# Designing a minibinder against plastocyanin

The target is plastocyanin from Sulfitobacter.

Target sequence: MLKYSRKSALAFASALSLLASTAQAEEHVVLVLDGSYFPSLVYASPGDTIVFQNDSDNSQTVSGPEGSWTSGPMSPDAEYSLQLEETTPLTFSGEGSDGEMAEGEISYASAPGASE

Starting binder sequence: SSKKEKLEKILEEFVEKLKNSKSAEEYLEEFRKFIKKLEEKEGELNLPVSTIYNTVMNQVEHFQKKHDIDDFESFSKFFKKPVIPYLKRLIKRQ

Every structure and binding outcome here is computed rather than measured.

## Round 1: positions 86 and 89

What is the expected effect of histidine in place of the binder's Tyr86, together with tyrosine in place of its Arg89?

Result: Binding is likely much weaker than in the starting design.

Both positions sit in the binder's fourth helix. Tyr86 rests against the target's Phe38 and Pro39, while Arg89 lies along the target's Leu31 and Gln53 and forms a salt bridge with Asp77. The variant cannot be placed reliably on the target. A smaller ring and a lost positive charge could each be responsible. The starting sequence remains the working design.

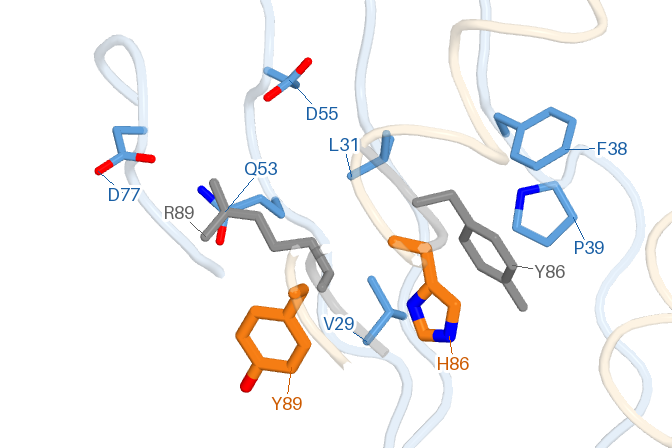
Histidine at binder position 86 and tyrosine at 89 near the target's Phe38, Pro39 and Asp77, with old side chains gray, new ones orange and target residues blue. Each close-up shows one of several predicted models, with close polar atoms joined by dashes; the description keeps to bonds found in a majority of the models.

## Round 2: position 36

Does glutamate in place of the binder's Lys36 undermine the working design?

Result: Yes, predicted binding drops sharply.

Lys36, in the second helix, has no lasting contact with the target, yet reversing its charge leaves no trustworthy binding arrangement. The contacts do not explain this. Lysine stays.

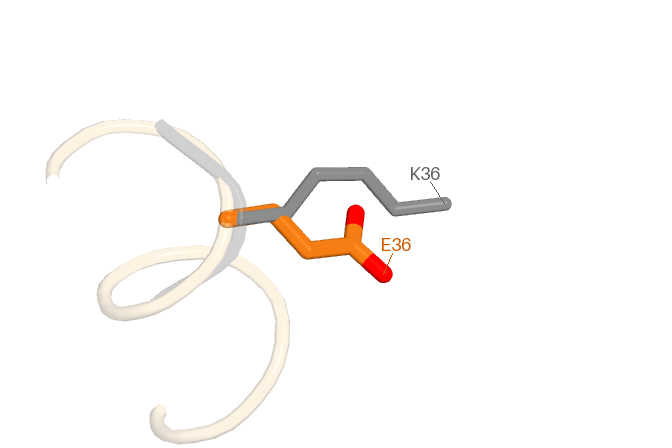
Glutamate in place of the binder's Lys36, with no target residue close enough to show.

## Round 3: position 89

Is alanine in place of the binder's Arg89 a neutral change?

Result: No, it is predicted to be detrimental.

Arginine offers a long stem to the target's Leu31 and Gln53 and a positive tip to Asp77. Alanine's methyl group has neither the reach nor the charge, which probably explains why the variant's position becomes uncertain. Arginine is retained.

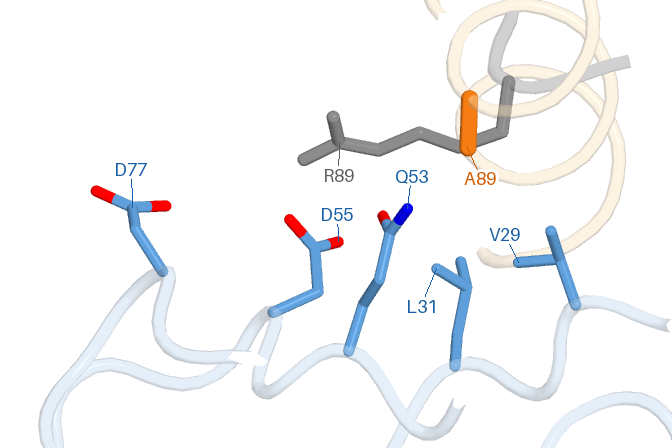
Alanine in place of the binder's Arg89, near the target's Leu31, Gln53, Asp55 and Asp77.

## Round 4: positions 59 and 86

What would you anticipate from lysine in place of both Gln59 and Tyr86 in the binder?

Result: A steep decline in predicted binding.

Gln59, in the third helix, touches the target's Phe38, Pro39 and Ser40, and hydrogen bonds to Ser40, including its backbone. Tyr86 meets the same Phe38 and Pro39. Two charges may be poorly suited to this largely nonpolar patch, though their effects cannot be separated. No dependable complex emerges, and neither replacement is kept.

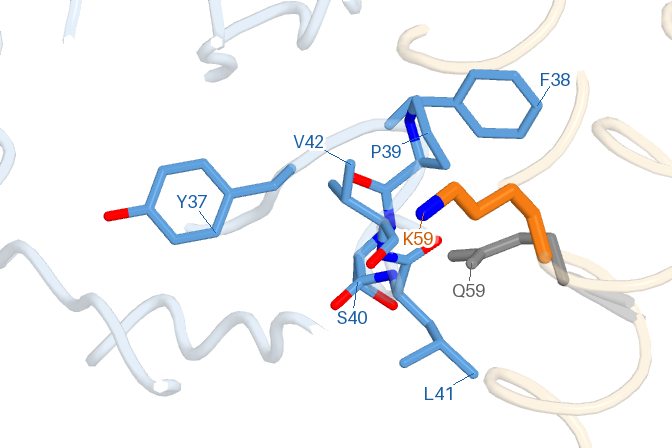
Lysine in place of the binder's Gln59, beside the target's Phe38, Pro39 and Ser40.

## Round 5: positions 50 and 93

How is the binder expected to fare with leucine in place of both Ser50 and Arg93?

Result: It is likely far worse than the working design.

Ser50, in the third helix, makes no consistent target contact. Arg93, in the fourth, forms salt bridges with the target's Glu27 and Glu79 and leans on Val29. Leucine cannot pair with those acids, so position 93 is the likelier reason that the variant has no settled placement, but this double replacement cannot prove it. Both are discarded.

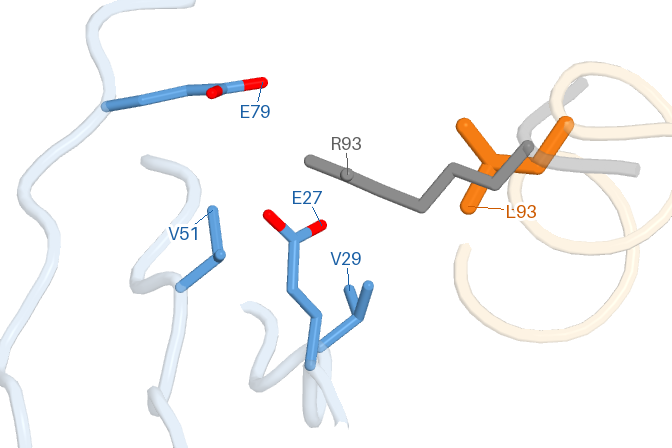
Leucine in place of the binder's Arg93, near the target's Glu27, Val29 and Glu79.

## Round 6: position 62

Does lysine in place of the binder's His62 compromise the working design?

Result: No, it builds on it, with better predicted binding.

The histidine, in the third helix, lies against the target's Leu41. Lysine instead donates a hydrogen bond to the neighboring Ser40, and the binder shifts on the target. The gain could come from that bond, from removing the histidine ring, or from the new seating as a whole. Lys62 joins the working design.

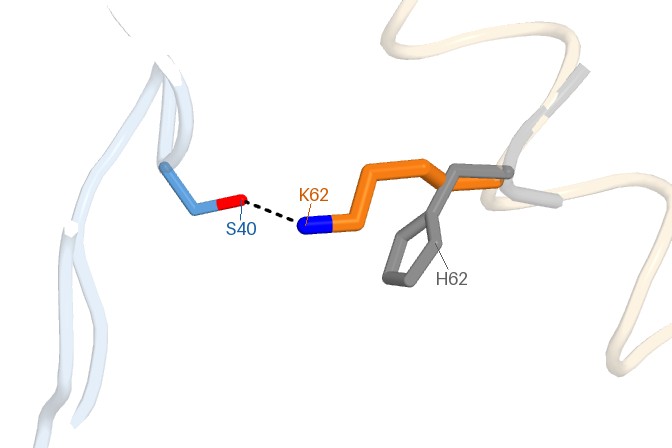
Lysine in place of the binder's His62, beside the target's Ser40.

## Round 7: position 89

Is glutamine in place of the binder's Arg89 neutral for binding?

Result: No, the prediction is strongly unfavorable.

In the working design, Arg89 now forms salt bridges with both Asp55 and Asp77 of the target, while still touching Leu31 and Gln53. Glutamine can hydrogen bond, but it is shorter and uncharged, and the variant finds no convincing fit. Polarity alone appears insufficient, so arginine stays.

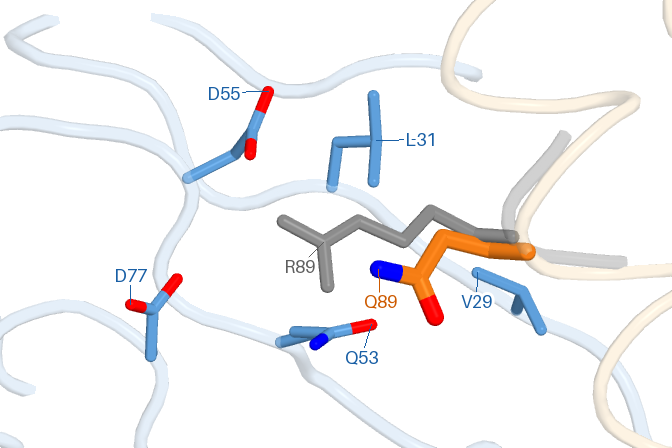
Glutamine in place of the binder's Arg89, near the target's Leu31, Gln53, Asp55 and Asp77.

## Round 8: positions 7 and 10

If you tried alanine in place of the binder's Leu7 and leucine in place of its Ile10, what would you anticipate?

Result: A decline in predicted binding.

Neither of these first-helix positions holds a steady target contact before or after, yet the binder moves. Its Thr55 gains contact with the target's Phe38, while its Gln59 loses the target's Pro39 and its Tyr86 loses the target's Val29. Altered packing within the binder may be passed on to the interface. The pair is dropped.

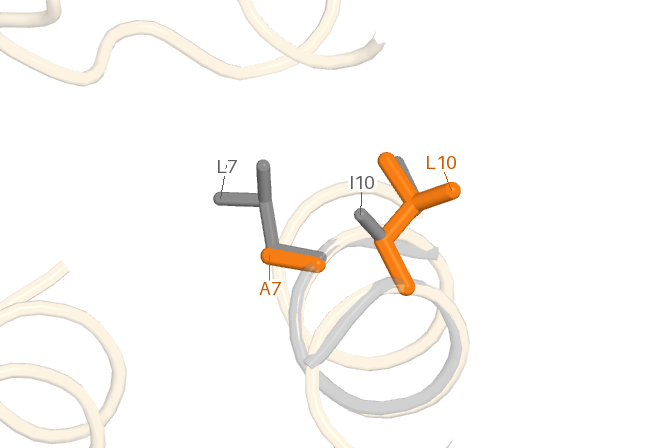
Alanine in place of the binder's Leu7 and leucine in place of its Ile10, with no target residue close enough to show.

## Round 9: position 93

What outcome is expected from methionine in place of the binder's Arg93?

Result: Binding is likely much poorer than in the working design.

Arg93 pairs with the target's Glu27 and Glu79 and, at this stage, touches Val51. Methionine is long and flexible but has no charge, and the complex becomes uncertain. Together with round 5, this suggests that a hydrophobic chain cannot stand in for the salt bridges. Arginine remains.

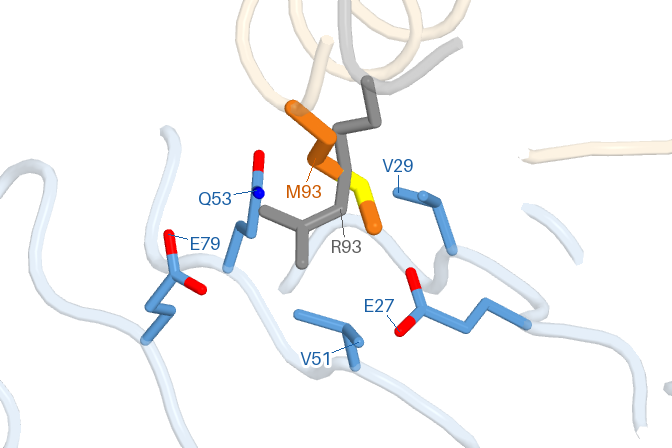
Methionine in place of the binder's Arg93, near the target's Glu27, Val51 and Glu79.

## Round 10: position 86

Does phenylalanine in place of the binder's Tyr86 undercut the working design?

Result: Yes, predicted binding suffers greatly.

Tyr86 sits against the target's Val29, Phe38 and Pro39. Phenylalanine keeps the ring and removes only the hydroxyl, yet the variant cannot be positioned with confidence. No hydrogen bond from that hydroxyl to the target is seen, so the contacts leave the size of the loss unexplained. Tyrosine stays.

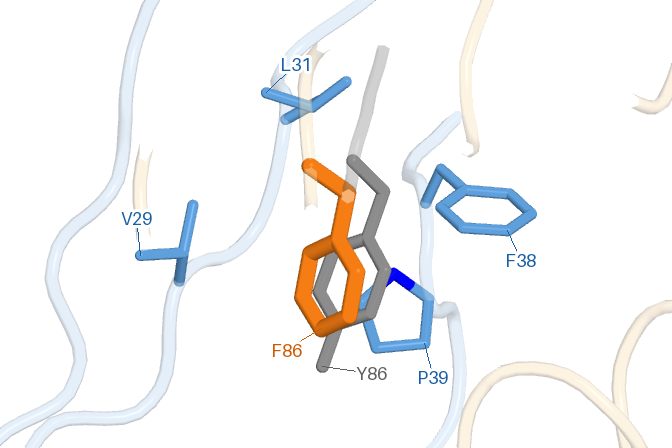
Phenylalanine in place of the binder's Tyr86, near the target's Val29, Phe38 and Pro39.

## Round 11: position 90

Is phenylalanine in place of the binder's Leu90 a neutral change?

Result: No, it is predicted to be highly detrimental.

Leu90, in the fourth helix, makes a hydrophobic contact with the target's Val29. Phenylalanine is also hydrophobic, but its larger, rigid ring may not fit the same space. No reliable binding arrangement appears, and leucine is retained.

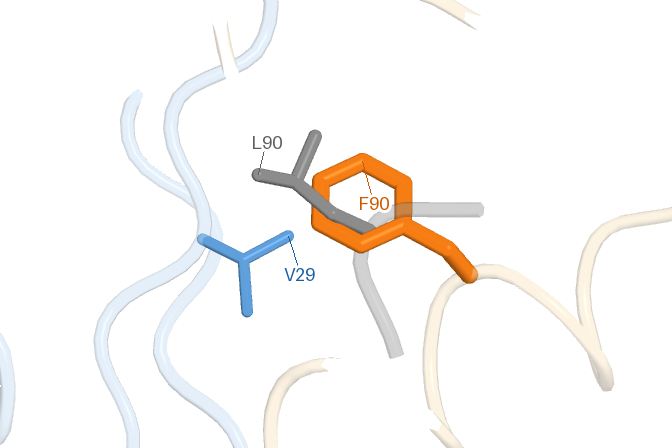
Phenylalanine in place of the binder's Leu90, beside the target's Val29.

## Round 12: position 89

What would you expect from histidine in place of the binder's Arg89?

Result: A large fall in predicted binding.

Histidine is shorter than arginine and mostly uncharged at neutral pH, making it a poor partner for the target's Asp55 and Asp77. As with tyrosine, alanine and glutamine here, the binder's placement is left in doubt. The shared lack of a long, positive side chain is a plausible cause. Arg89 stays.

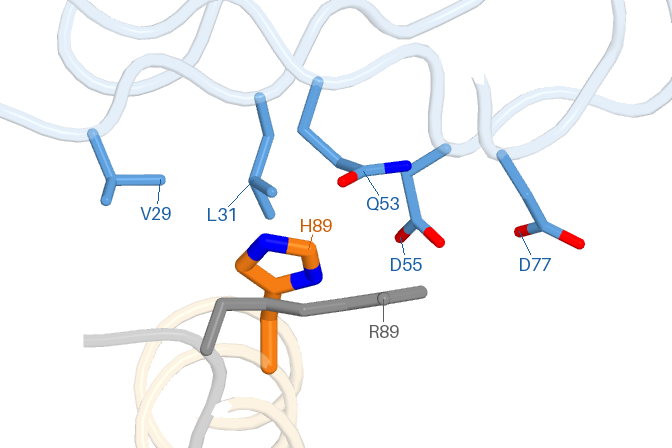
Histidine in place of the binder's Arg89, near the target's Leu31, Gln53, Asp55 and Asp77.

## Round 13: position 86

How is leucine in place of the binder's Tyr86 expected to compare with the working design?

Result: Binding is likely severely impaired.

Leucine offers a nonpolar surface to the target's Val29, Phe38 and Pro39, but lacks tyrosine's flat ring and hydroxyl, and yields no dependable complex. Since phenylalanine also fares badly, the site seems to need tyrosine's particular shape or chemistry. The replacement is set aside.

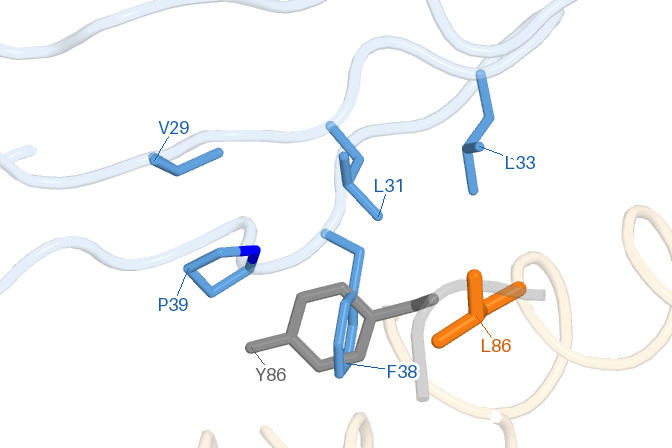
Leucine in place of the binder's Tyr86, near the target's Val29, Phe38 and Pro39.

## Round 14: position 82

Does lysine in place of the binder's Pro82 undermine the working design?

Result: No, it is predicted to improve on it.

Pro82, in the fourth helix, touches the target's Phe38. Lysine keeps that contact and also reaches the target's Leu33 as the binder shifts. No salt bridge appears, so the benefit may come from lysine's long hydrocarbon stem, or from freeing the helix of proline's constraint. Lys82 is carried forward.

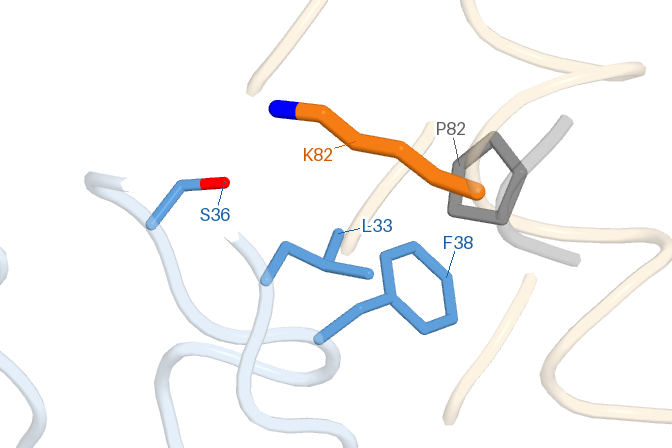
Lysine in place of the binder's Pro82, near the target's Leu33, Ser36 and Phe38.

## Round 15: positions 50 and 62

Are glutamate in place of the binder's Ser50 and leucine in place of its Lys62 neutral as a pair?

Result: No, together they are predicted to be beneficial.

Position 50 still makes no steady contact. Leu62 gives up lysine's hydrogen bond to the target's Ser40 and only grazes Ser40 and Leu41, so that bond appears dispensable.

Elsewhere, the binder's Gln59 gains a hydrogen bond to the Ser40 backbone. Its Arg93 trades the target's Val51 for Val29 and hydrogen bonds to Gln53, while its Tyr86 loses contact with Val29. These adjustments may account for the gain, but neither replacement can take the credit alone. Both enter the working design.

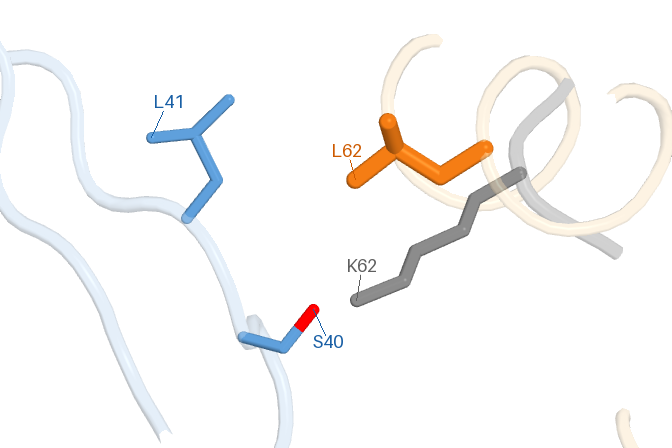
Leucine in place of the binder's Lys62, near the target's Ser40 and Leu41.

## Round 16: position 59

What would you anticipate from tryptophan in place of the binder's Gln59?

Result: A major decline in predicted binding.

Gln59 fits against the target's Phe38 and Pro39 while hydrogen bonding to Ser40 and its backbone. Tryptophan is much bulkier and, like the lysine of round 4, lacks an amide that can both donate and accept hydrogen bonds. That may be why no credible fit emerges. Glutamine stays.

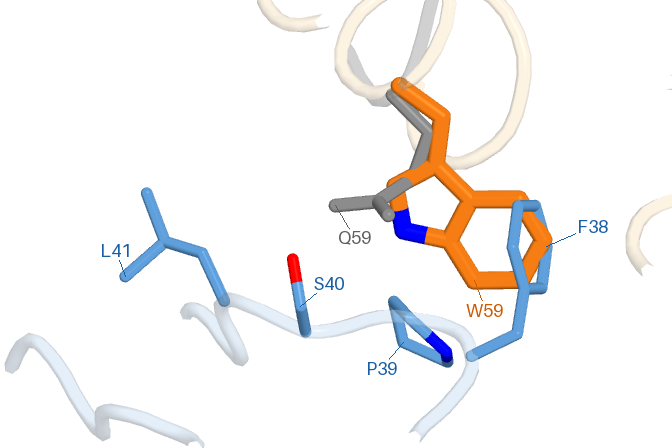
Tryptophan in place of the binder's Gln59, beside the target's Phe38, Pro39, Ser40 and Leu41.

## The final design

The best design carries glutamate in place of Ser50, leucine in place of His62 and lysine in place of Pro82. It is predicted to bind far better than the starting design, with a confidently modelled interface.

Final binder sequence: SSKKEKLEKILEEFVEKLKNSKSAEEYLEEFRKFIKKLEEKEGELNLPVETIYNTVMNQVELFQKKHDIDDFESFSKFFKKKVIPYLKRLIKRQ

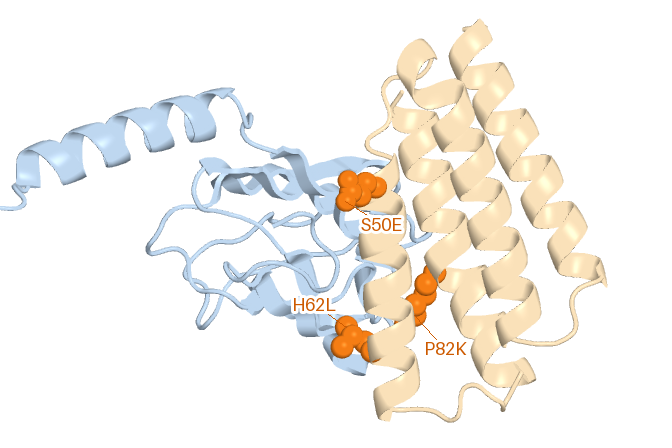
The whole final complex, with the target pale blue, the binder pale orange and side chains that differ from the start as orange spheres.

## What this target wants from a binder

The predictions favor close cover of the target's Phe38 and Pro39. The binder's Gln59 and Tyr86 touch both, its Thr55 meets Pro39, and its Phe78, Lys82 and Val83 gather around Phe38. Position 86 does best with tyrosine, and position 59 with glutamine, whose amide bonds to the target's Ser40. At 82, lysine, which also reaches the target's Leu33, is preferred to proline.

They also favor long, positive side chains facing the target's acids: Arg89 for Asp55 and Asp77, and Arg93 for Glu27 and Glu79. Between the two arginines, the binder's Leu90 supplies a modestly sized hydrophobic contact with the target's Val29. Position 62 has more freedom, with leucine accepted alongside Glu50.

The predictions argue against removing either arginine's charge, putting bulky rings at 59 or 90, and making even a conservative replacement at 86. Distance from the target is no guarantee of safety either, since glutamate at 36 and the paired replacements at 7 and 10 both weaken predicted binding.